# Minibinder edits against sulfur reduction protein DsrE

The covered surface of sulfur reduction protein DsrE centers on a helix with exposed hydrophobic side chains at one end and polar and charged ones at the other. Beside it lie strand residues and a patch of threonine and histidine. The binder is a three-helix protein of 63 residues. All structures and binding outcomes here come from computation, not measurement.

Target sequence: MPTNGSLQPVILHASDDGSDVERGLRLGKSIESNQQCSDSVFLVINHTAITAAPSIHREDIPAGVGVYACATALSTHKIAQESLDPAIHVVPSGIVFIAEQQRNQAFYIRL

Starting binder: SNSLSEEEIEKIKEKLEKIYKELKKIEDETPVSEYIAEIIERLEEALENEDEEKLKEAFDAIS

Predicted complex (target, then binder):
């Protein structure tokens, strides 16, 4: 059990295509399984990878992994936010969300 | 689309300005990754020049 004096989130950034999202879910599960490495994993999806967001359902999301979809990317690709599984978080800007987590000392991995 | 209407350009500029302000505030408070720093530079260039191509490239980069 980790002694929590410091939590460092992990940002997994999926931007190029849907395979980045699938890889992010798998890597997020692996990171979450190692209790000594991280307490929070954020999979942030923007750009062209956003086209995979409608295919993600809550059963696909590992425990401890949060999935964050960029509202700007959704709009650009004409994907209705309401069409997404409720387990997916929508943020106004994926890039700003990433930067905010770096303020919280998050590790950043571009997939 | 190869060309944007004036209305579309203004909406993009407004979005870019808002995001630039938010990112710059974070950069002033804490170190950011090279990725975020590069985005900030693209936003500055696009907003200073207001060239349609640079505005579209910056918008793509933050989408």
């Amino acid at each position: 059990m980790p002694t929590n004096g410091s939590l460092q989130p992990v940002i997994l950034h999926a931007s190029d295509d849907g395979s980045d999202v699938e890889r992010g879910l798998r890597l997020g599960k692996s990171i979450e399984s190692n209790q000594q490495c991280s307490d929070s994993v954020f999979l942030v999806i923007n750009h062209t990878a956003i086209t995979a967001a409608p295919s993600i359902h809550r059963e696909d999301i590992p425990a401890g992994v949060g999935v964050y979809a960029c509202a700007t990317a959704l709009s650009t690709h004409k994907i209705a936010q309401e069409s997404l599984d409720p387990a997916i978080h929508v943020v106004p800007s994926g890039i700003v969300f990433i930067a905010e987590q770096q303020r919280n000392q998050a590790f950043y991995i571009r997939l | 689309s190869n060309s944007l209407s004036e209305e579309e350009i203004e909406k993009i500029k407004e979005k870019l300005e808002k995001i630039y302000k938010e990112l710059k505030k974070i950069e002033d408070e804490t170190p950011v990754s090279e990725y975020i720093a590069e985005i900030i530079e693209r936003l500055e260039e696009a907003l200073e020049n207001e060239d349609e191509e640079k505005l579209k490239e910056a918008f793509d980069a933050i989408s």

The binder's first helix lies along target I95, V96, A99, E100 and R103. The following loop meets target Q102, the second helix reaches target Y108 and R110, and the third helix and C-terminus sit by target H47 and T72. Each mutant is made from and compared with the baseline, the best design so far. Edits always name binder residues.

Mutant 1. I26L+S33T+I62Y+S63L ranks far lower. No reliable bound arrangement emerges, so the new contacts are unknown. In the baseline, I26 rests against target A99, E100 and R103, S33 hydrogen-bonds to target Q102, and the S63 backbone pairs with that of target H47. I62 only grazes the target. Larger side chains at 33, 62 and 63 could crowd the interface, but no single edit can be blamed.

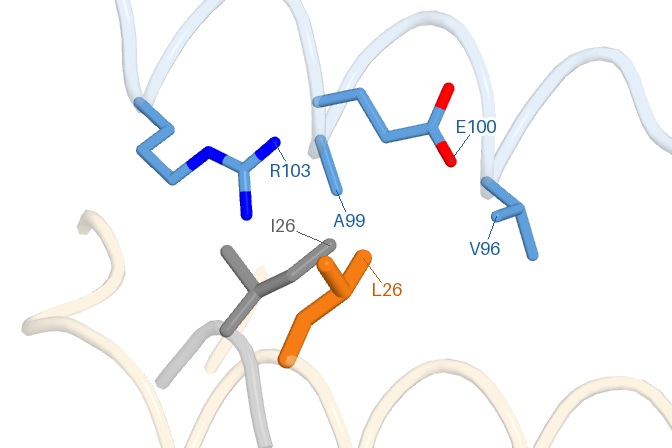
I26L is shown with target V96, A99, E100 and R103; in close-ups the old side chain is gray, the new one orange and target residues blue. Here and below, any dashes link polar atoms that lie close in one sampled model; some don't hold up in repeat predictions, and the text doesn't count them.

Mutant 2. With E22N+L23D+Y35F+F59Y, predicted binding is much weaker, again without a dependable model of the complex. Originally E22 touches target V96, L23 covers target I95 and V96, Y35 contacts target H13, I95, Y108 and R110, and F59 meets target T72. L23D is a plausible culprit, since burying a carboxylate against hydrocarbon is costly, though the other edits may contribute.

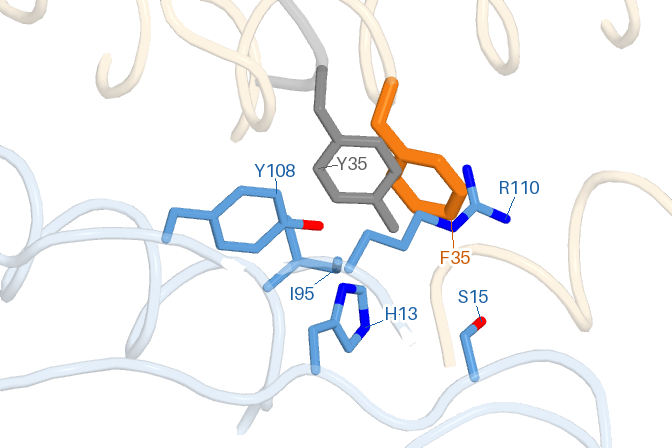
Y35F is shown with target H13, S15, I95, Y108 and R110.

Mutant 3. I26V+F59L is predicted to impair binding. Both side chains shrink. V26 keeps target A99 and R103 but no longer reaches E100, and L59 loses the contact with target T72. Binder Y35 also leaves target R110, while binder E22 comes close to the like-charged target E100. Thinner packing probably matters, though the edits cannot be separated.

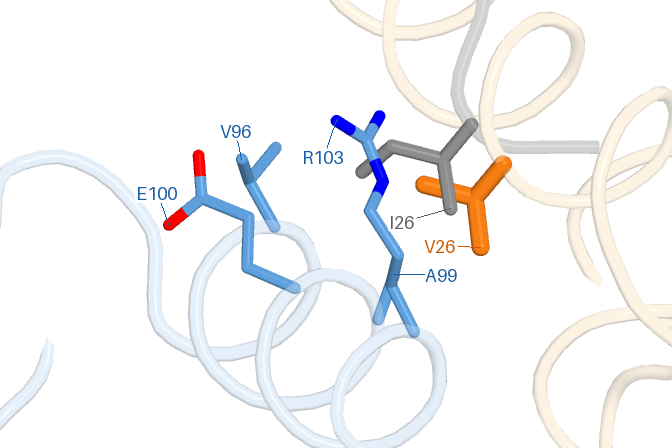
I26V is shown with target V96, A99, E100 and R103.

Mutant 4. For V32L, predicted binding is improved. In the loop after the first helix, valine only brushes target Q102, whereas leucine settles against both A99 and Q102. Its longer reach seems to let it cover the small, nonpolar alanine. Binder I36 gives up A99, and binder I39 gains target I95. V32L enters the baseline.

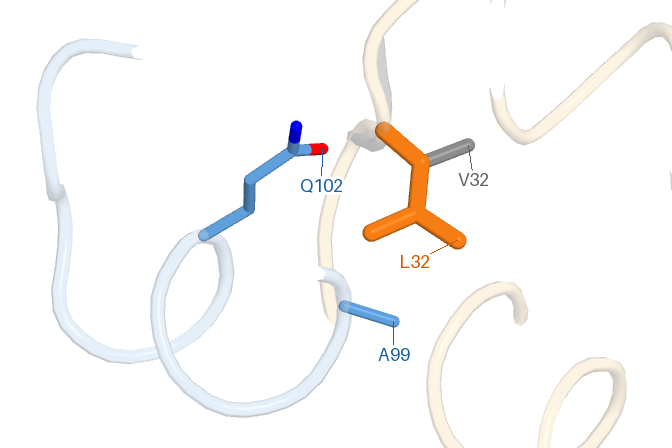
V32L is shown with target A99 and Q102.

Mutant 5. E22R+T30A is a better predicted binder. R22, in the first helix, keeps the contact with target V96 and adds a salt bridge to target E100, although it also lies near the positive R103. A30 touches target R103 as threonine did. Replacing an acid with a base beside E100 is the likelier explanation, but neither edit is isolated. Both are carried forward.

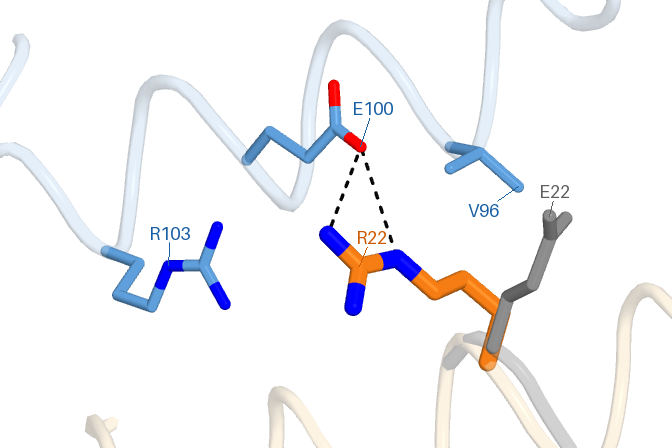
E22R is shown with target V96, E100 and R103.

Mutant 6. L32I gives weaker predicted binding. Isoleucine loses target A99 and only skims Q102, and binder I36 returns to A99, much as with the original valine. Leucine and isoleucine are isomers, so shape is the likely cause: branching next to the backbone seems to put the bulk in the wrong place.

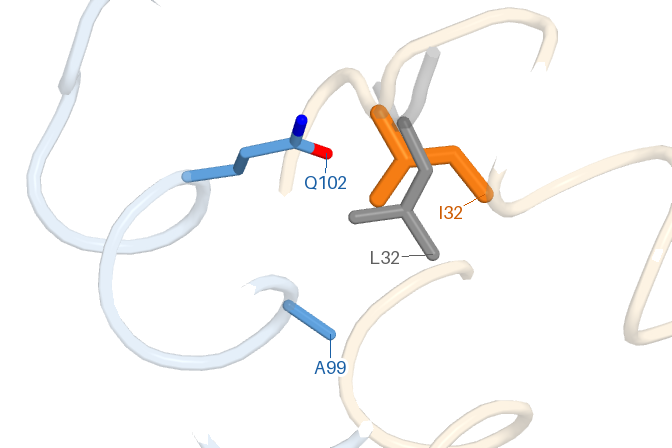
L32I is shown with target A99 and Q102.

Mutant 7. E14A leaves predicted binding essentially unchanged. Neither side chain at this first-helix position makes a lasting target contact, which fits the result. A backbone hydrogen bond from binder D60 to target H47, seen in the starting design, reappears without evident benefit. The edit is not kept.

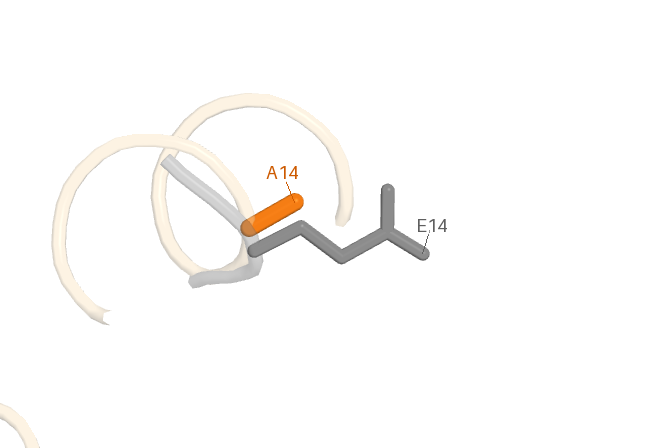
E14A is shown, with no target residue close enough to be drawn.

Mutant 8. N49E+S63Q ranks about level with the baseline. Position 49, in the second helix, stays off the target. The C-terminal Q63 keeps serine's backbone pairing with target H47, adds a backbone hydrogen bond to N46, lies against T72 and T76, and hydrogen-bonds to T76. These extra contacts do not explain the flat result, and neither edit is kept.

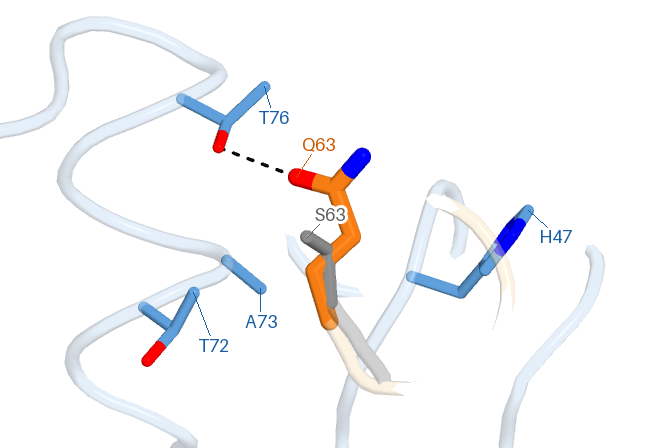
S63Q is shown with target H47, T72, A73 and T76.

Mutant 9. With E17R+S63Q, predicted binding is again about the same. Position 17, in the first helix, has no stable target contact with either charge. Q63 repeats its contacts with target N46, H47, T72 and T76, while binder D60 trades packing against H47 for a backbone hydrogen bond. Exposed polar contacts may gain little because they replace bonds to water. The baseline stands.

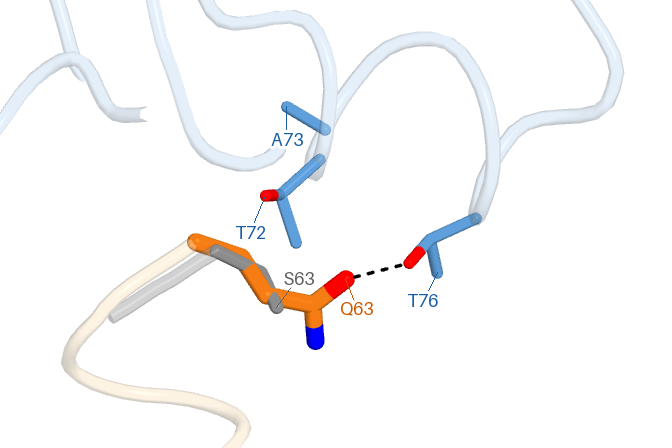
S63Q is shown with target T72, A73 and T76.

Mutant 10. L32Q reduces predicted binding. Glutamine still reaches target A99 but loses Q102, and binder I36 moves back onto A99. A polar amide is probably a poorer cover for this spot than leucine's hydrocarbon tip. Together with valine and isoleucine, this suggests that position 32 needs both reach and nonpolar character.

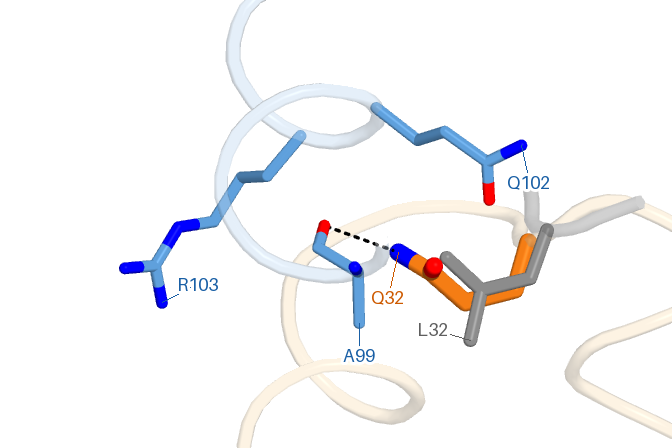
L32Q is shown with target A99, Q102 and R103.

Mutant 11. I19V+K25E makes no clear difference to predicted binding. In the first helix, the smaller V19 still touches target V96, and position 25 stays out of the interface. Binder K15 gains a hydrogen bond to the backbone of target P92, while L32 loses target Q102 and I36 loses target I98. These shifts may be minor or may cancel. Neither edit is kept.

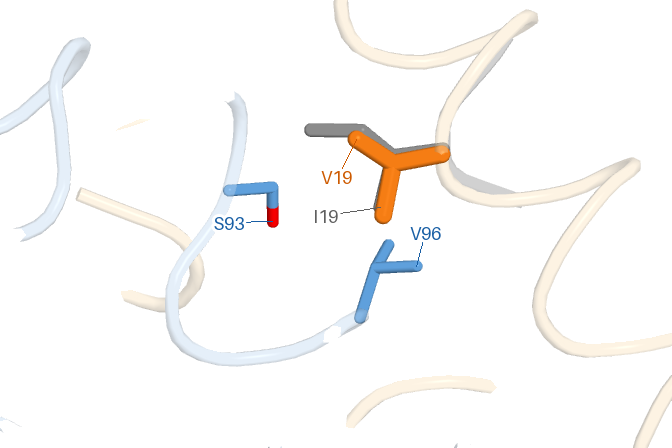
I19V is shown with target S93 and V96.

Mutant 12. R22S+P31L is a poorer predicted binder. S22 still touches target V96 but cannot form the salt bridge to E100, and binder I36 loses target I98. Position 31 only grazes target Q102 before and after. The lost charge pair may matter, but so may removing a proline that stiffens the loop.

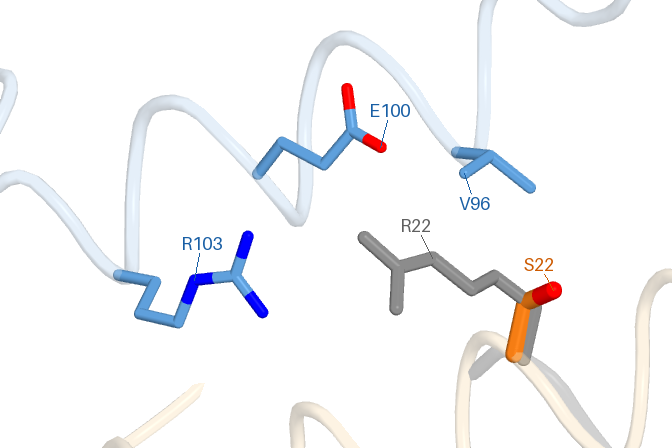
R22S is shown with target V96, E100 and R103.

Mutant 13. E14A+I19V+L23M+S63Q is predicted to improve binding. A14 remains off the target, V19 keeps target V96, and M23 covers target I95 and V96 as leucine did. Q63 makes its earlier contacts and also rests against target H47, while binder Y35 loses target H13 and I95. L23M is the only edit not already seen in a neutral mutant, so flexible methionine may fit the hydrophobic pair better, although the gain could require the combination. All four edits enter the baseline.

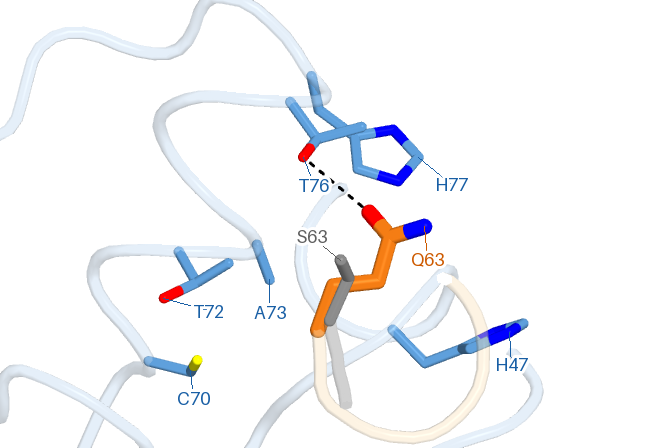
S63Q is shown with target H47, C70, T72, A73, T76 and H77.

Mutant 14. For L32I+F59Y+A61E+Q63T, predicted binding is sharply reduced. I32 again loses target A99, and Y59 retains only a glancing contact with target T72. T63 keeps the H47 backbone pairing and touches T72, but loses N46 and T76. E61 places a charge near the hydrophobic target I95, which it hardly contacts. L32I was unfavorable alone, and the other edits may add to that cost.

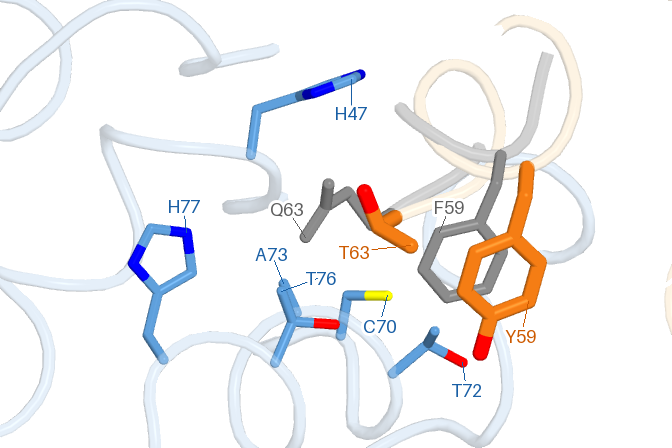
Q63T and F59Y are shown with target H47, C70, T72, A73, T76 and H77.

Mutant 15. I26R ranks far lower. Arginine keeps target A99 and E100 and even forms a salt bridge with E100, but loses R103. Packing also disappears between binder K15 and target T72, A30 and target R103, and L32 and target Q102. A long, charged side chain probably fits this central position badly and disturbs its surroundings, outweighing the new charge pair.

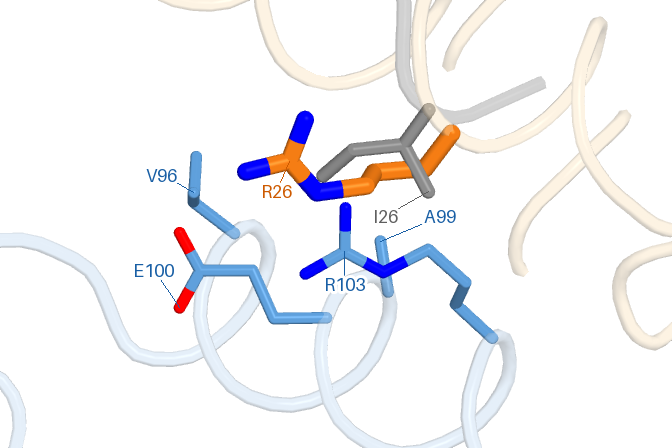
I26R is shown with target V96, A99, E100 and R103.

Mutant 16. E17R has no appreciable effect on predicted binding. Neither side chain holds a target contact, and the rest of the interface is unaltered. Reversing the charge here appears not to matter, and the edit is not kept.

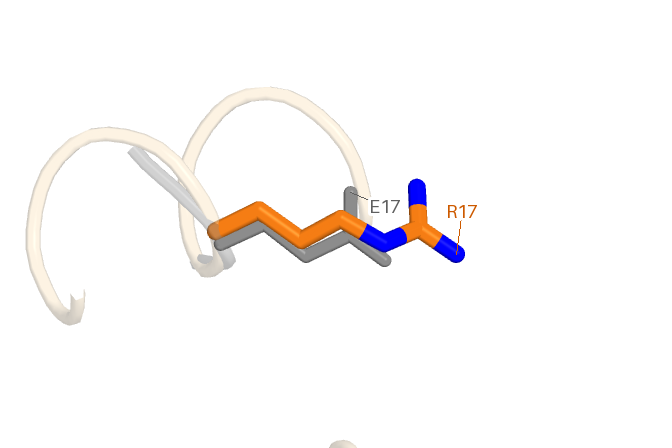
E17R is shown, with no target residue close enough to be drawn.

Mutant 17. With N49E+Q63S, predicted binding is roughly unchanged. Position 49 remains away from the target, and S63 keeps only the backbone pairing with target H47. The salt bridge from binder R22 to target E100 also disappears. Neither that bridge nor glutamine's extra contacts therefore seem indispensable in this background. The baseline stays.

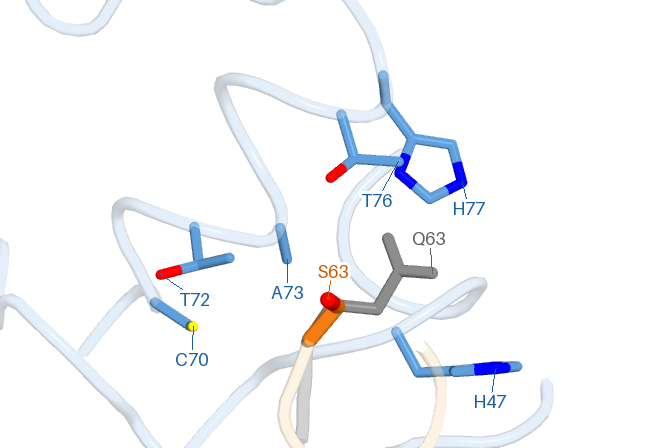
Q63S is shown with target H47, C70, T72, A73, T76 and H77.

Mutant 18. M23L+E34R gives weaker predicted binding. L23 touches the same target I95 and V96 as methionine, and position 34, at the start of the second helix, has no lasting target contact. Binder Y35 regains target H13 and I95, while L32 loses target Q102. The result fits a preference for methionine, but an indirect effect of E34R cannot be excluded.

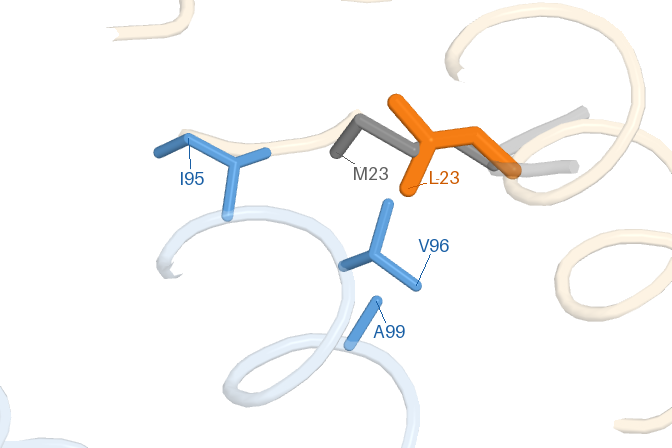
M23L is shown with target I95, V96 and A99.

Mutant 19. M23L+P31R is a far poorer predicted binder. L23 again covers target I95 and V96, with the same shifts at binder Y35 and L32, and R31 loses proline's marginal contact with target Q102. The contacts hardly explain why the drop exceeds that of mutant 18. Losing proline may loosen the loop, or arginine may be unwelcome near the positive target R103.

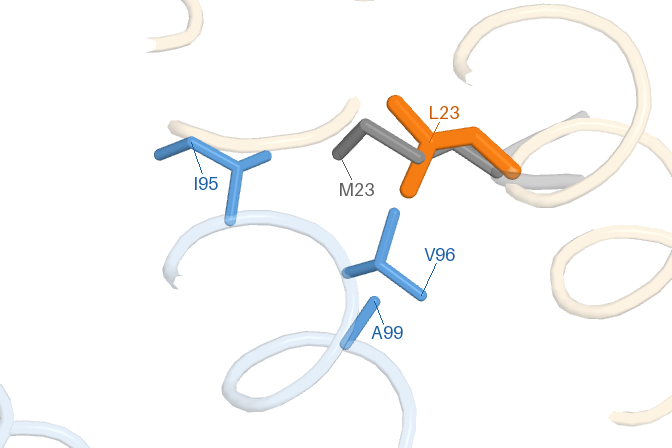
M23L is shown with target I95, V96 and A99.

The best design is mutant 13, which carries E14A+I19V+E22R+L23M+T30A+V32L+S63Q. Its predicted binding is much stronger than that of the starting design, and its interface is modelled with confidence.

Final binder: SNSLSEEEIEKIKAKLEKVYKRMKKIEDEAPLSEYIAEIIERLEEALENEDEEKLKEAFDAIQ

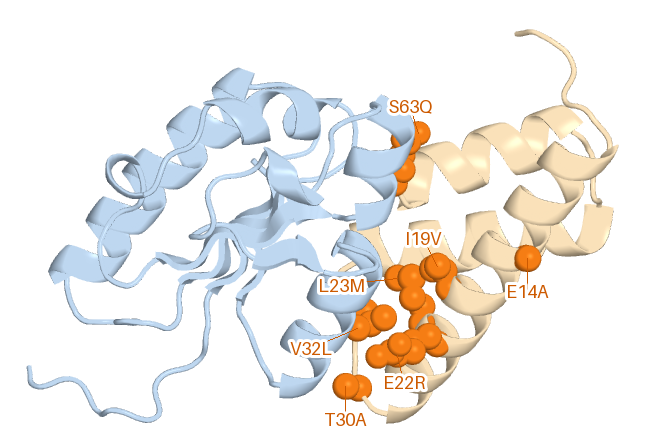
The whole final complex is shown with the target pale blue, the binder pale orange and side chains that differ from the start as orange spheres.

The predictions favor a well-fitted nonpolar cover over target I95, V96 and A99. The clearest choices are leucine at binder position 32, ahead of valine, isoleucine or glutamine, and isoleucine rather than arginine at 26. Methionine appears preferable at 23, though it is never tested alone, and either valine or isoleucine serves at 19.

Around this core, the favored design places binder R22 beside target E100, E29 and A30 against target R103, and S33 in hydrogen bonds with target Q102. Aromatic Y35 meets target Y108 and R110, and F59 meets target T72. Binder D60 and the backbone of residue 63 hold target H47, with serine or glutamine acceptable at 63. Support for these choices comes from combined edits or modelled contacts alone, while positions 14, 17, 25 and 49 appear tolerant.

The predictions argue against charged side chains in the nonpolar core and, less firmly, against shrinking I26 and F59 together or replacing P31. An added salt bridge or hydrogen bond is no guarantee of better predicted binding, especially when it comes at the expense of packing.